Side-chain replacements in a minibinder against adenosylcobinamide kinase

The starting design is an 85-residue minibinder of three helices, which lays its first and third helices against bacterial adenosylcobinamide kinase. All structures and binding effects described here are computed predictions, and none has been measured.

Target sequence: MKKELILILGGAGSGKSTFAQQLAQQKAERVLFVATAEAKDSEMAMRVRRHRRRRPGQWRTVEEPLELARAIGEAASHQVVIVDCLTLWVSNLLQASEAHKPAEQEAAVLDAVRGLADAYEKGEATLIMVSNEVGMGLVPPYPLGRIYRDILGRVNQLLAAKASRVYLMVAGLAIELRSLGAKSVLDRA

Starting design: MGIEEQIAAYEAWLERVYILADEEGDPEEARRQLEDYLESLEEEDAEEEDPGIYELILAKIAYSKMALSAVSKLVREQRRRRGRQ

The two are predicted to dock like this:
Amino acid sequence: MKKELILILGGAGSGKSTFAQQLAQQKAERVLFVATAEAKDSEMAMRVRRHRRRRPGQWRTVEEPLELARAIGEAASHQVVIVDCLTLWVSNLLQASEAHKPAEQEAAVLDAVRGLADAYEKGEATLIMVSNEVGMGLVPPYPLGRIYRDILGRVNQLLAAKASRVYLMVAGLAIELRSLGAKSVLDRA
Amino acid sequence: MGIEEQIAAYEAWLERVYILADEEGDPEEARRQLEDYLESLEEEDAEEEDPGIYELILAKIAYSKMALSAVSKLVREQRRRRGRQ
Repeated sequence: MKKELILILGGAGSGKSTFAQQLAQQKAERVLFVATAEAKDSEMAMRVRRHRRRRPGQWRTVEEPLELARAIGEAASHQVVIVDCLTLWVSNLLQASEAHKPAEQEAAVLDAVRGLADAYEKGEATLIMVSNEVGMGLVPPYPLGRIYRDILGRVNQLLAAKASRVYLMVAGLAIELRSLGAKSVLDRA
Repeated sequence: MGIEEQIAAYEAWLERVYILADEEGDPEEARRQLEDYLESLEEEDAEEEDPGIYELILAKIAYSKMALSAVSKLVREQRRRRGRQ
């Protein structure tokens, strides 16, 4: 089957993660679930979190807070990779580079996004990415939080422009935007 | 507590923490509160919660990490001013 790049957007509580897992389960038996949440915990704590999630037990789960391109590059035996989520991934990247100027931090994030897209292009797996739609998210009361939202919004735009399908989640309902004629502002007319 | 109420409570709490750090001049205490909060979130069993709560926890972690970065810069700036004296 032809691989796809799929982006799933919505607010907190919209059903993004559930829909991503349902979609992956419909597409493949061999799924790699990439969690971007940082675990400060031991390997046992990571296993407990993975076991307690409602994912099918045969799925492989890895925690990779930073090196997403490497993680999906190592998924040669998997038909589908889920990244849950870009929201945390961007915050992890910004935190890891907090000693740099904001412009340098943004450039590093955008370079990482290009690397993720390149890894997808070189691989064989469908990539499903979960992210917050910034207009439906938390409103941070501090300057760096607003900068983070701007960067996340840019990341979402870049990946949506490359995605073959972009879902908007509202109240557990998924609507695919490209089939309705949605066009990226990054595309040439 | 519903998701909207949890969002509002989190946003209000985060505002108070940033005011503590910036306007009240105690960024070290604000940093401690953010660190403790992040630890509590990372220890929660999100799989036993409503899927909507899981998504909210991930968002709280993301924004709390950014707030921690912002407050940590204020801590370093305050220490520099005091060290100048």

Helix 3 makes most of the contacts. Near its beginning, binder E55 reaches into the target's glycine-rich loop, hydrogen bonding to the backbone from G13 to S17 and forming a salt bridge with K16. Further along, binder I61, A62, K65 and M66 lie against the target helix bearing T87, L88, N92 and Q95, while binder Y63 and A67 face the target segment from L138 to R149. Helix 1 covers the loop in that same segment, with binder I7, Y10 and E11 at target L138, and binder L14, E15 and Y18 around target P141 to P143. Helix 2 initially stays clear. Each trial is compared with the parent, meaning the best design so far.

Trial 1 combines E15→V and D45→V, and the variant is predicted to bind about as tightly as the parent. Binder V15 rests on target P141 just as the glutamate does. On helix 2, where D45 has no lasting contact, V45 touches target A37 and makes a backbone hydrogen bond to target R52. Other contacts come and go with no net benefit, and neither replacement is kept.

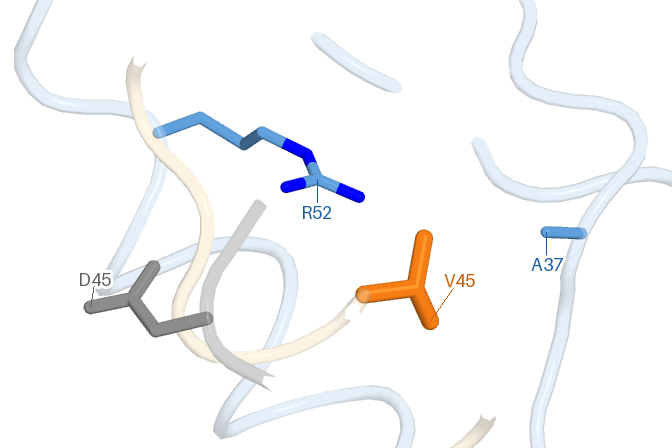
D45→V near target A37 and R52, with the old binder laid onto the new pose, the old side chain in gray, the new one in orange and target residues in blue. Only one of the repeated predictions is pictured each time, with dashes for its possible hydrogen bonds; a bond that most other predictions lack is treated as absent in the text.

In trial 2, Y63→R gives a design predicted to bind more weakly. The parent's tyrosine nestles among target L138, P140, Y148 and R149. The variant cannot be placed reliably on the target, so the explanation is an inference: a flexible, charged side chain probably suits this largely nonpolar site less well than a ring, especially beside another arginine. The tyrosine stays.

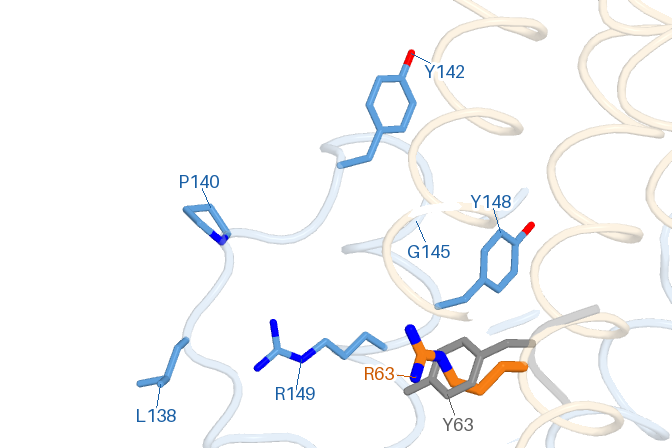
Y63→R with target L138, P140, Y142, Y148 and R149.

With A62→T, in trial 3, the binder is also predicted to bind more weakly, and alanine is retained. Its methyl group sits against target T87 and L88. Threonine adds a branch and a hydroxyl close to the backbone, which may crowd the meeting of the two helices, although there is no dependable model of the variant complex to show it.

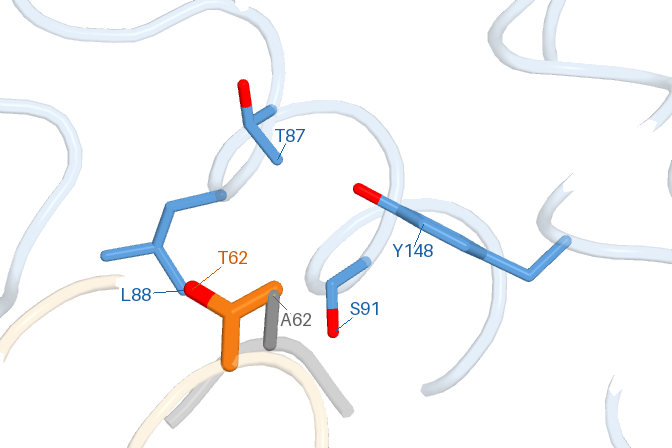
A62→T beside target T87, L88, S91 and Y148.

Trial 4 pairs E55→K with S69→L, and the result is predicted to bind far more weakly. In the parent, E55 occupies the glycine-rich loop and S69 hydrogen bonds to target E98; how the variant sits is uncertain. Loops of this kind cradle anions with their backbone NH groups and a lysine, so putting a positive charge beside target K16 is the likely problem. The two replacements are not tested separately, however, and both are dropped.

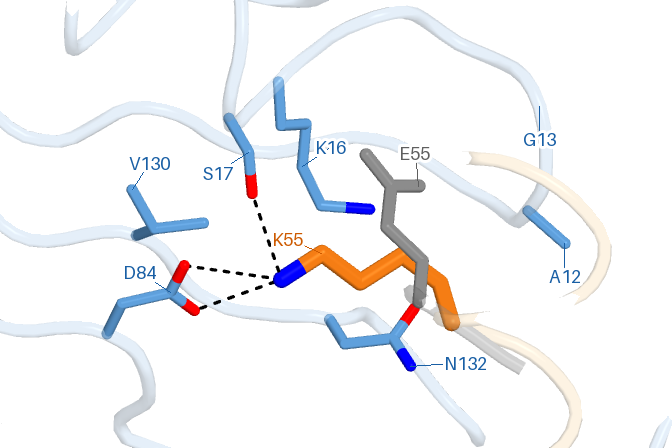
E55→K among target A12, G13, K16, S17 and D84.

A67→N, in trial 5, yields a binder predicted to bind far more weakly. The parent's alanine lies against target Y142, with a backbone hydrogen bond to the same residue. No trustworthy placement emerges for the asparagine variant, but a larger, polar group plausibly does not fit so close an approach. The parent is unchanged.

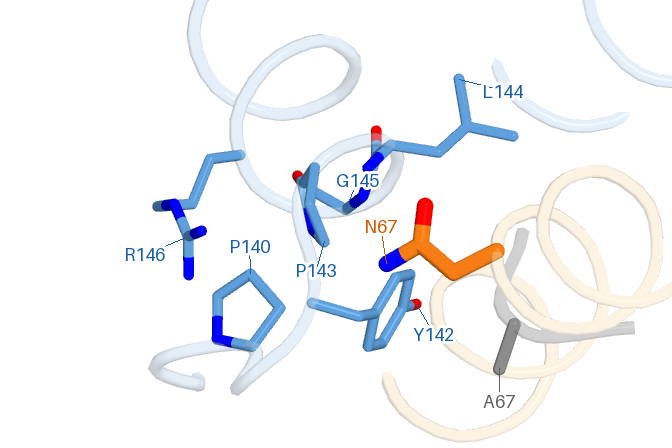
A67→N near target P140, Y142, P143 and L144, with the variant laid onto the earlier design's pose.

Trial 6 introduces Y18→L and Y63→K, and this variant is predicted to bind more weakly. It gives up the ring that covers target Y142 and P143 as well as the ring among target L138, P140 and Y148, and its own contacts cannot be assigned with confidence. The result agrees with trial 2 in suggesting that a cation is a poor substitute at binder position 63, though Y18→L may contribute. Both tyrosines remain.

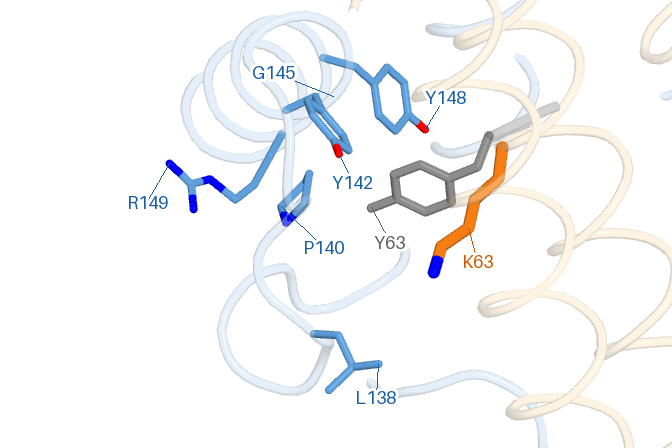
Y63→K with target L138, P140, Y142, Y148 and R149.

In trial 7 the replacement is S69→V, and the design is predicted to bind more tightly. Serine offers a hydrogen bond to target E98, whereas valine fits against target Q95, E98 and L144. An exposed hydrogen bond competes with water, so covering more surface with a nonpolar group is probably the better bargain here. The V69 design becomes the parent.

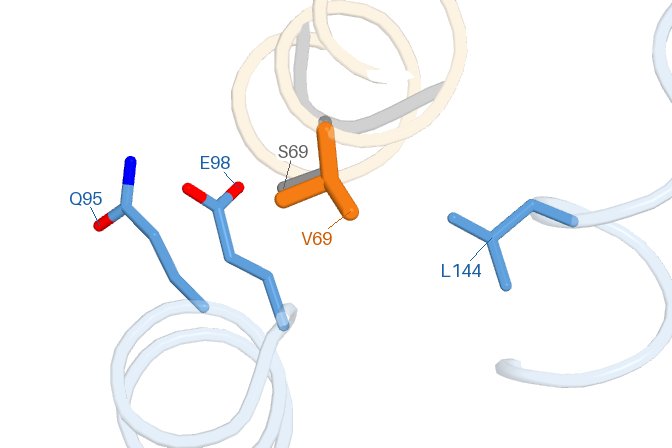
S69→V beside target Q95, E98 and L144.

Trial 8 makes E49→D and L56→F, and the variant is predicted to bind more weakly than this new parent. Both positions keep their partners, binder residue 49 touching target R52 and binder residue 56 touching target A12. Elsewhere, binder A46 and E48 lose backbone hydrogen bonds to target R52 and R53, and binder A62 leaves target L88. Either the bulkier ring or the shorter acid could be disturbing the fit, and neither is carried forward.

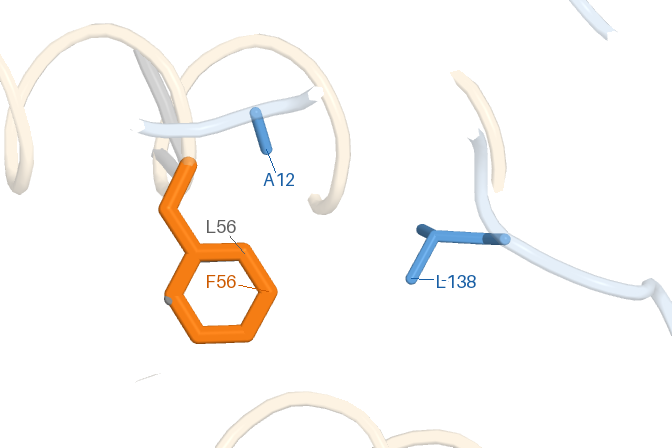
L56→F next to target A12 and L138.

With A67→G, in trial 9, the binder is predicted to bind far more weakly, so A67 stays. Glycine removes the methyl group that meets target Y142 and tends to loosen a helix, and the variant's position on the target is unresolved. Taken with the asparagine result, this suggests that the site needs a side chain that is small and favors a helix.

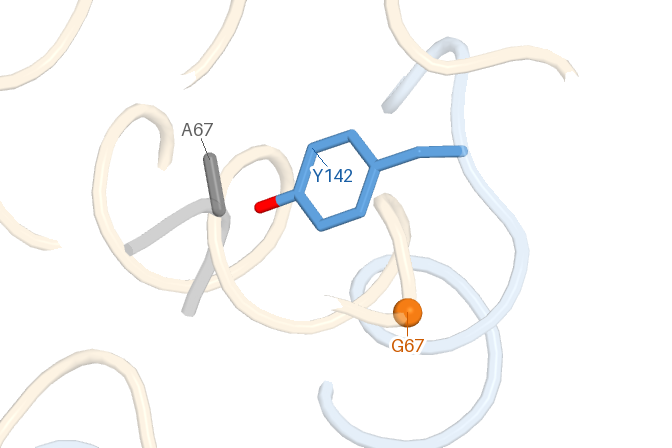
A67→G beside target Y142, with the variant laid onto the earlier design's pose.

Trial 10, K65→L, produces a design predicted to bind far more weakly. The lysine forms a salt bridge with target E38, hydrogen bonds to target N92 and leans on target Q95. The variant has no reliable bound arrangement, but leucine can supply neither polar interaction, which probably accounts for the loss. Lysine is retained.

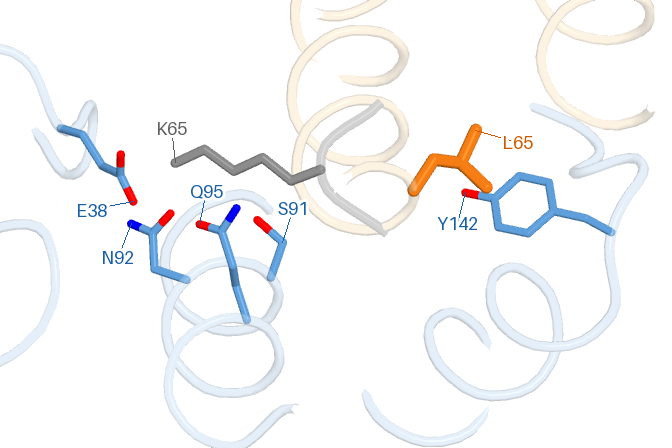
K65→L near target E38, S91, N92 and Q95, with the variant laid onto the earlier design's pose.

In trial 11, the E11→F variant is predicted to bind more weakly. The parent's glutamate hydrogen bonds to the backbone of target V139. Phenylalanine instead spreads over target L138 to P141, while binder Y10 loses its contact with target L138. The added nonpolar contact apparently does not repay those losses, and the replacement is discarded.

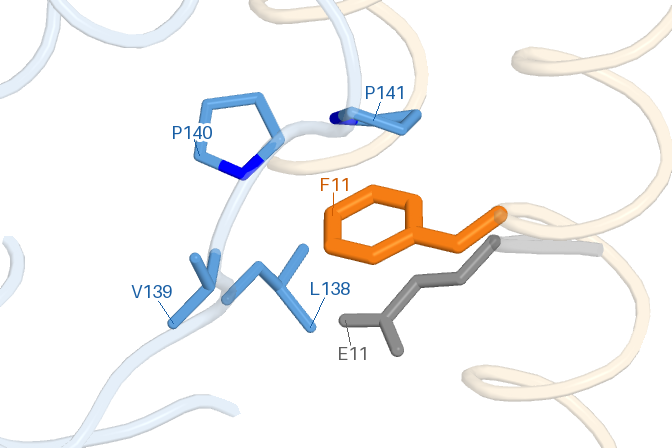
E11→F along target L138, V139, P140 and P141.

Trial 12 makes E11→R, and the design is predicted to bind more tightly. Arginine hydrogen bonds to the backbone of target G137 and V139 and lies against target L138. This seems a natural match, since its guanidinium can donate to a loop's exposed carbonyls while its stem covers the leucine. The binder also shifts, bringing its L14 and E15 onto target P140 and its Y18 onto target L144, so some of the gain may come from the new seating. R11 joins V69 in the parent.

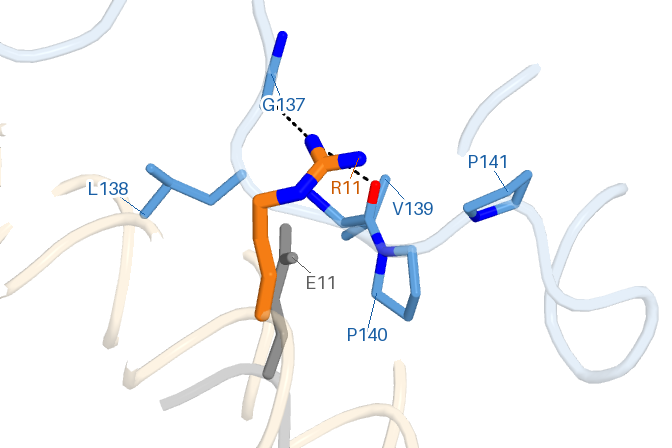
E11→R along target G137, L138, V139, P140 and P141.

E48→V and I61→M come together in trial 13, giving a binder predicted to bind more tightly. In the binder's loop, V48 gives up the glutamate's salt bridge with target R52 and only grazes target R52 and R53. Nearby, binder D45 gains a salt bridge and a backbone hydrogen bond with target R53, and binder A46 gains a backbone hydrogen bond to target R52. Binder M61 rests on target L88, as the isoleucine does. The benefit could come from resettling the end of helix 2 or from methionine's more adaptable shape, and both replacements go forward.

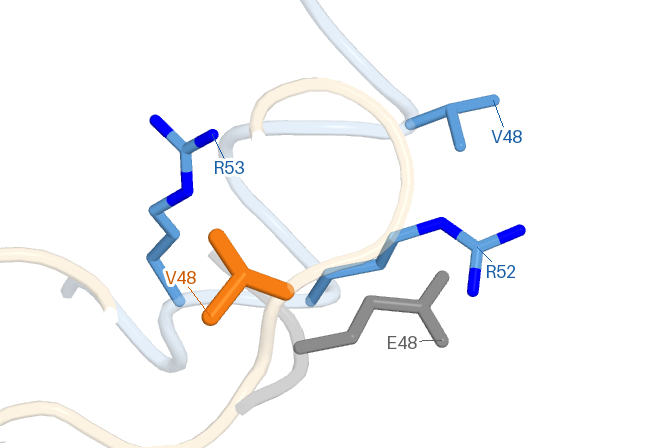
Binder E48→V near the target's V48, R52 and R53.

Trial 14 combines R11→S and Y54→S, and the variant is predicted to bind far more weakly. Binder S11 scarcely reaches target L138 and lacks the arginine's hydrogen bond to the target V139 backbone. Binder S54 makes no persistent contact, where the tyrosine lies against target S17 and R53. The binder shifts as well, losing helix 1 contacts with target P140. Either shortening could be responsible, and the parent keeps both long side chains.

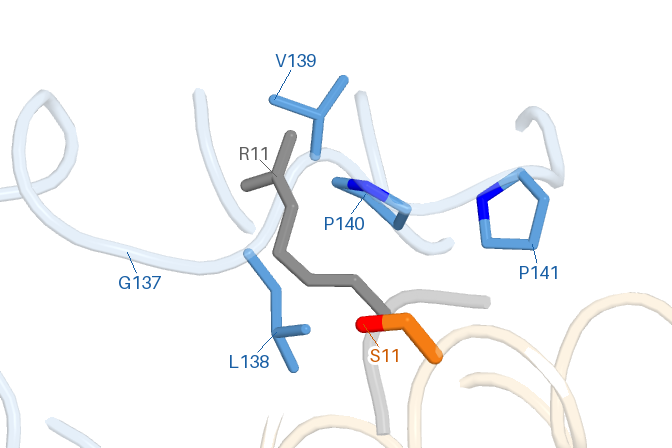
R11→S beside target G137, L138, V139, P140 and P141.

In trial 15, L14→I and D45→Y give a design predicted to bind more tightly. Binder residue 14 moves from target P140 to V139. At position 45, tyrosine surrenders the salt bridge with target R53, but it removes a negative charge close to target E38, covers target A37 and V48, and makes a backbone hydrogen bond to target R52. Helix 2 engages further, with binder E42 on target M44 and binder E43 paired with target R47, although binder R11 loses its hydrogen bond to target V139. Less repulsion and more nonpolar contact are plausible reasons, but I14 may share the credit. Both enter the parent.

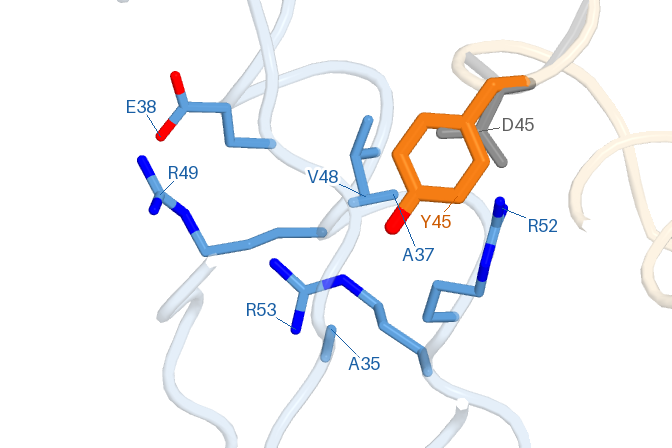
D45→Y among target A37, E38, V48, R52 and R53.

Trial 16 makes E43→K, and predicted binding is essentially unchanged. Binder E43's salt bridge with target R47 disappears, and the lysine finds no regular partner. Binder Y45 meanwhile trades target V48 and R52 for target E38, A39 and R53. This edge of the interface seems able to rearrange at little cost, and the parent stays as it is.

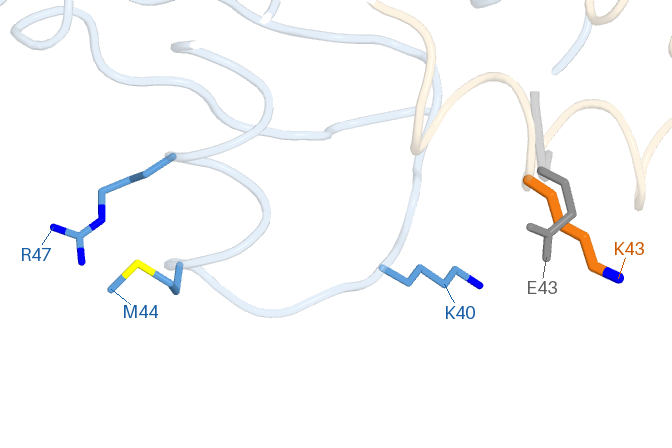
E43→K near target K40, M44 and R47.

The best design overall is the one from trial 15, carrying E11→R, L14→I, D45→Y, E48→V, I61→M and S69→V. It is predicted to bind far more tightly than the start, through a confidently modelled interface that involves all three helices.

Final design: MGIEEQIAAYRAWIERVYILADEEGDPEEARRQLEDYLESLEEEYAEVEDPGIYELILAKMAYSKMALVAVSKLVREQRRRRGRQ

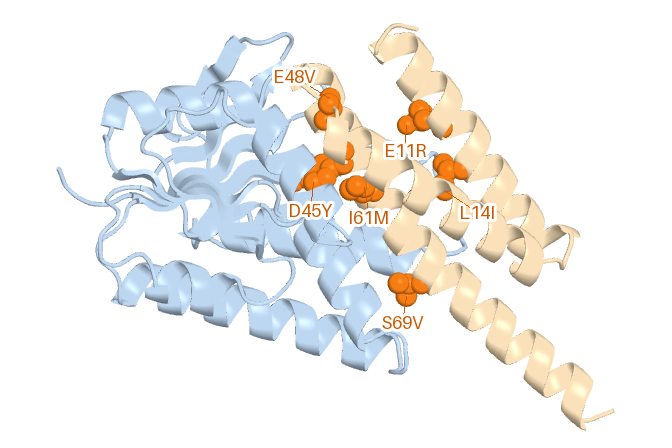
The whole final complex, with the target in pale blue, the binder in pale orange and the side chains that differ from the start as orange spheres.

For this target, the predictions favor a binder anchored by helix 3. They favor alanine at binder positions 62 and 67, an aromatic ring at 63 against target L138 and R149, a lysine at 65 that can hydrogen bond to target N92, and a compact nonpolar residue at 69. On helix 1, they favor arginine at 11, a long hydrogen-bond donor that reaches the target backbone around G137 to V139. With less certainty, because the evidence comes from paired replacements, they favor glutamate at 55 for the glycine-rich loop, tyrosines at 18, 45 and 54, and binder I14, V48 and M61. The charge at binder position 43 appears to matter little.

The predictions argue against enlarging either alanine, putting glycine at 67, or placing a positive charge at 63 or, probably, 55. They also discourage trading the polar interactions at 11 and 65 for purely hydrophobic side chains, even where the new residue touches more of the target.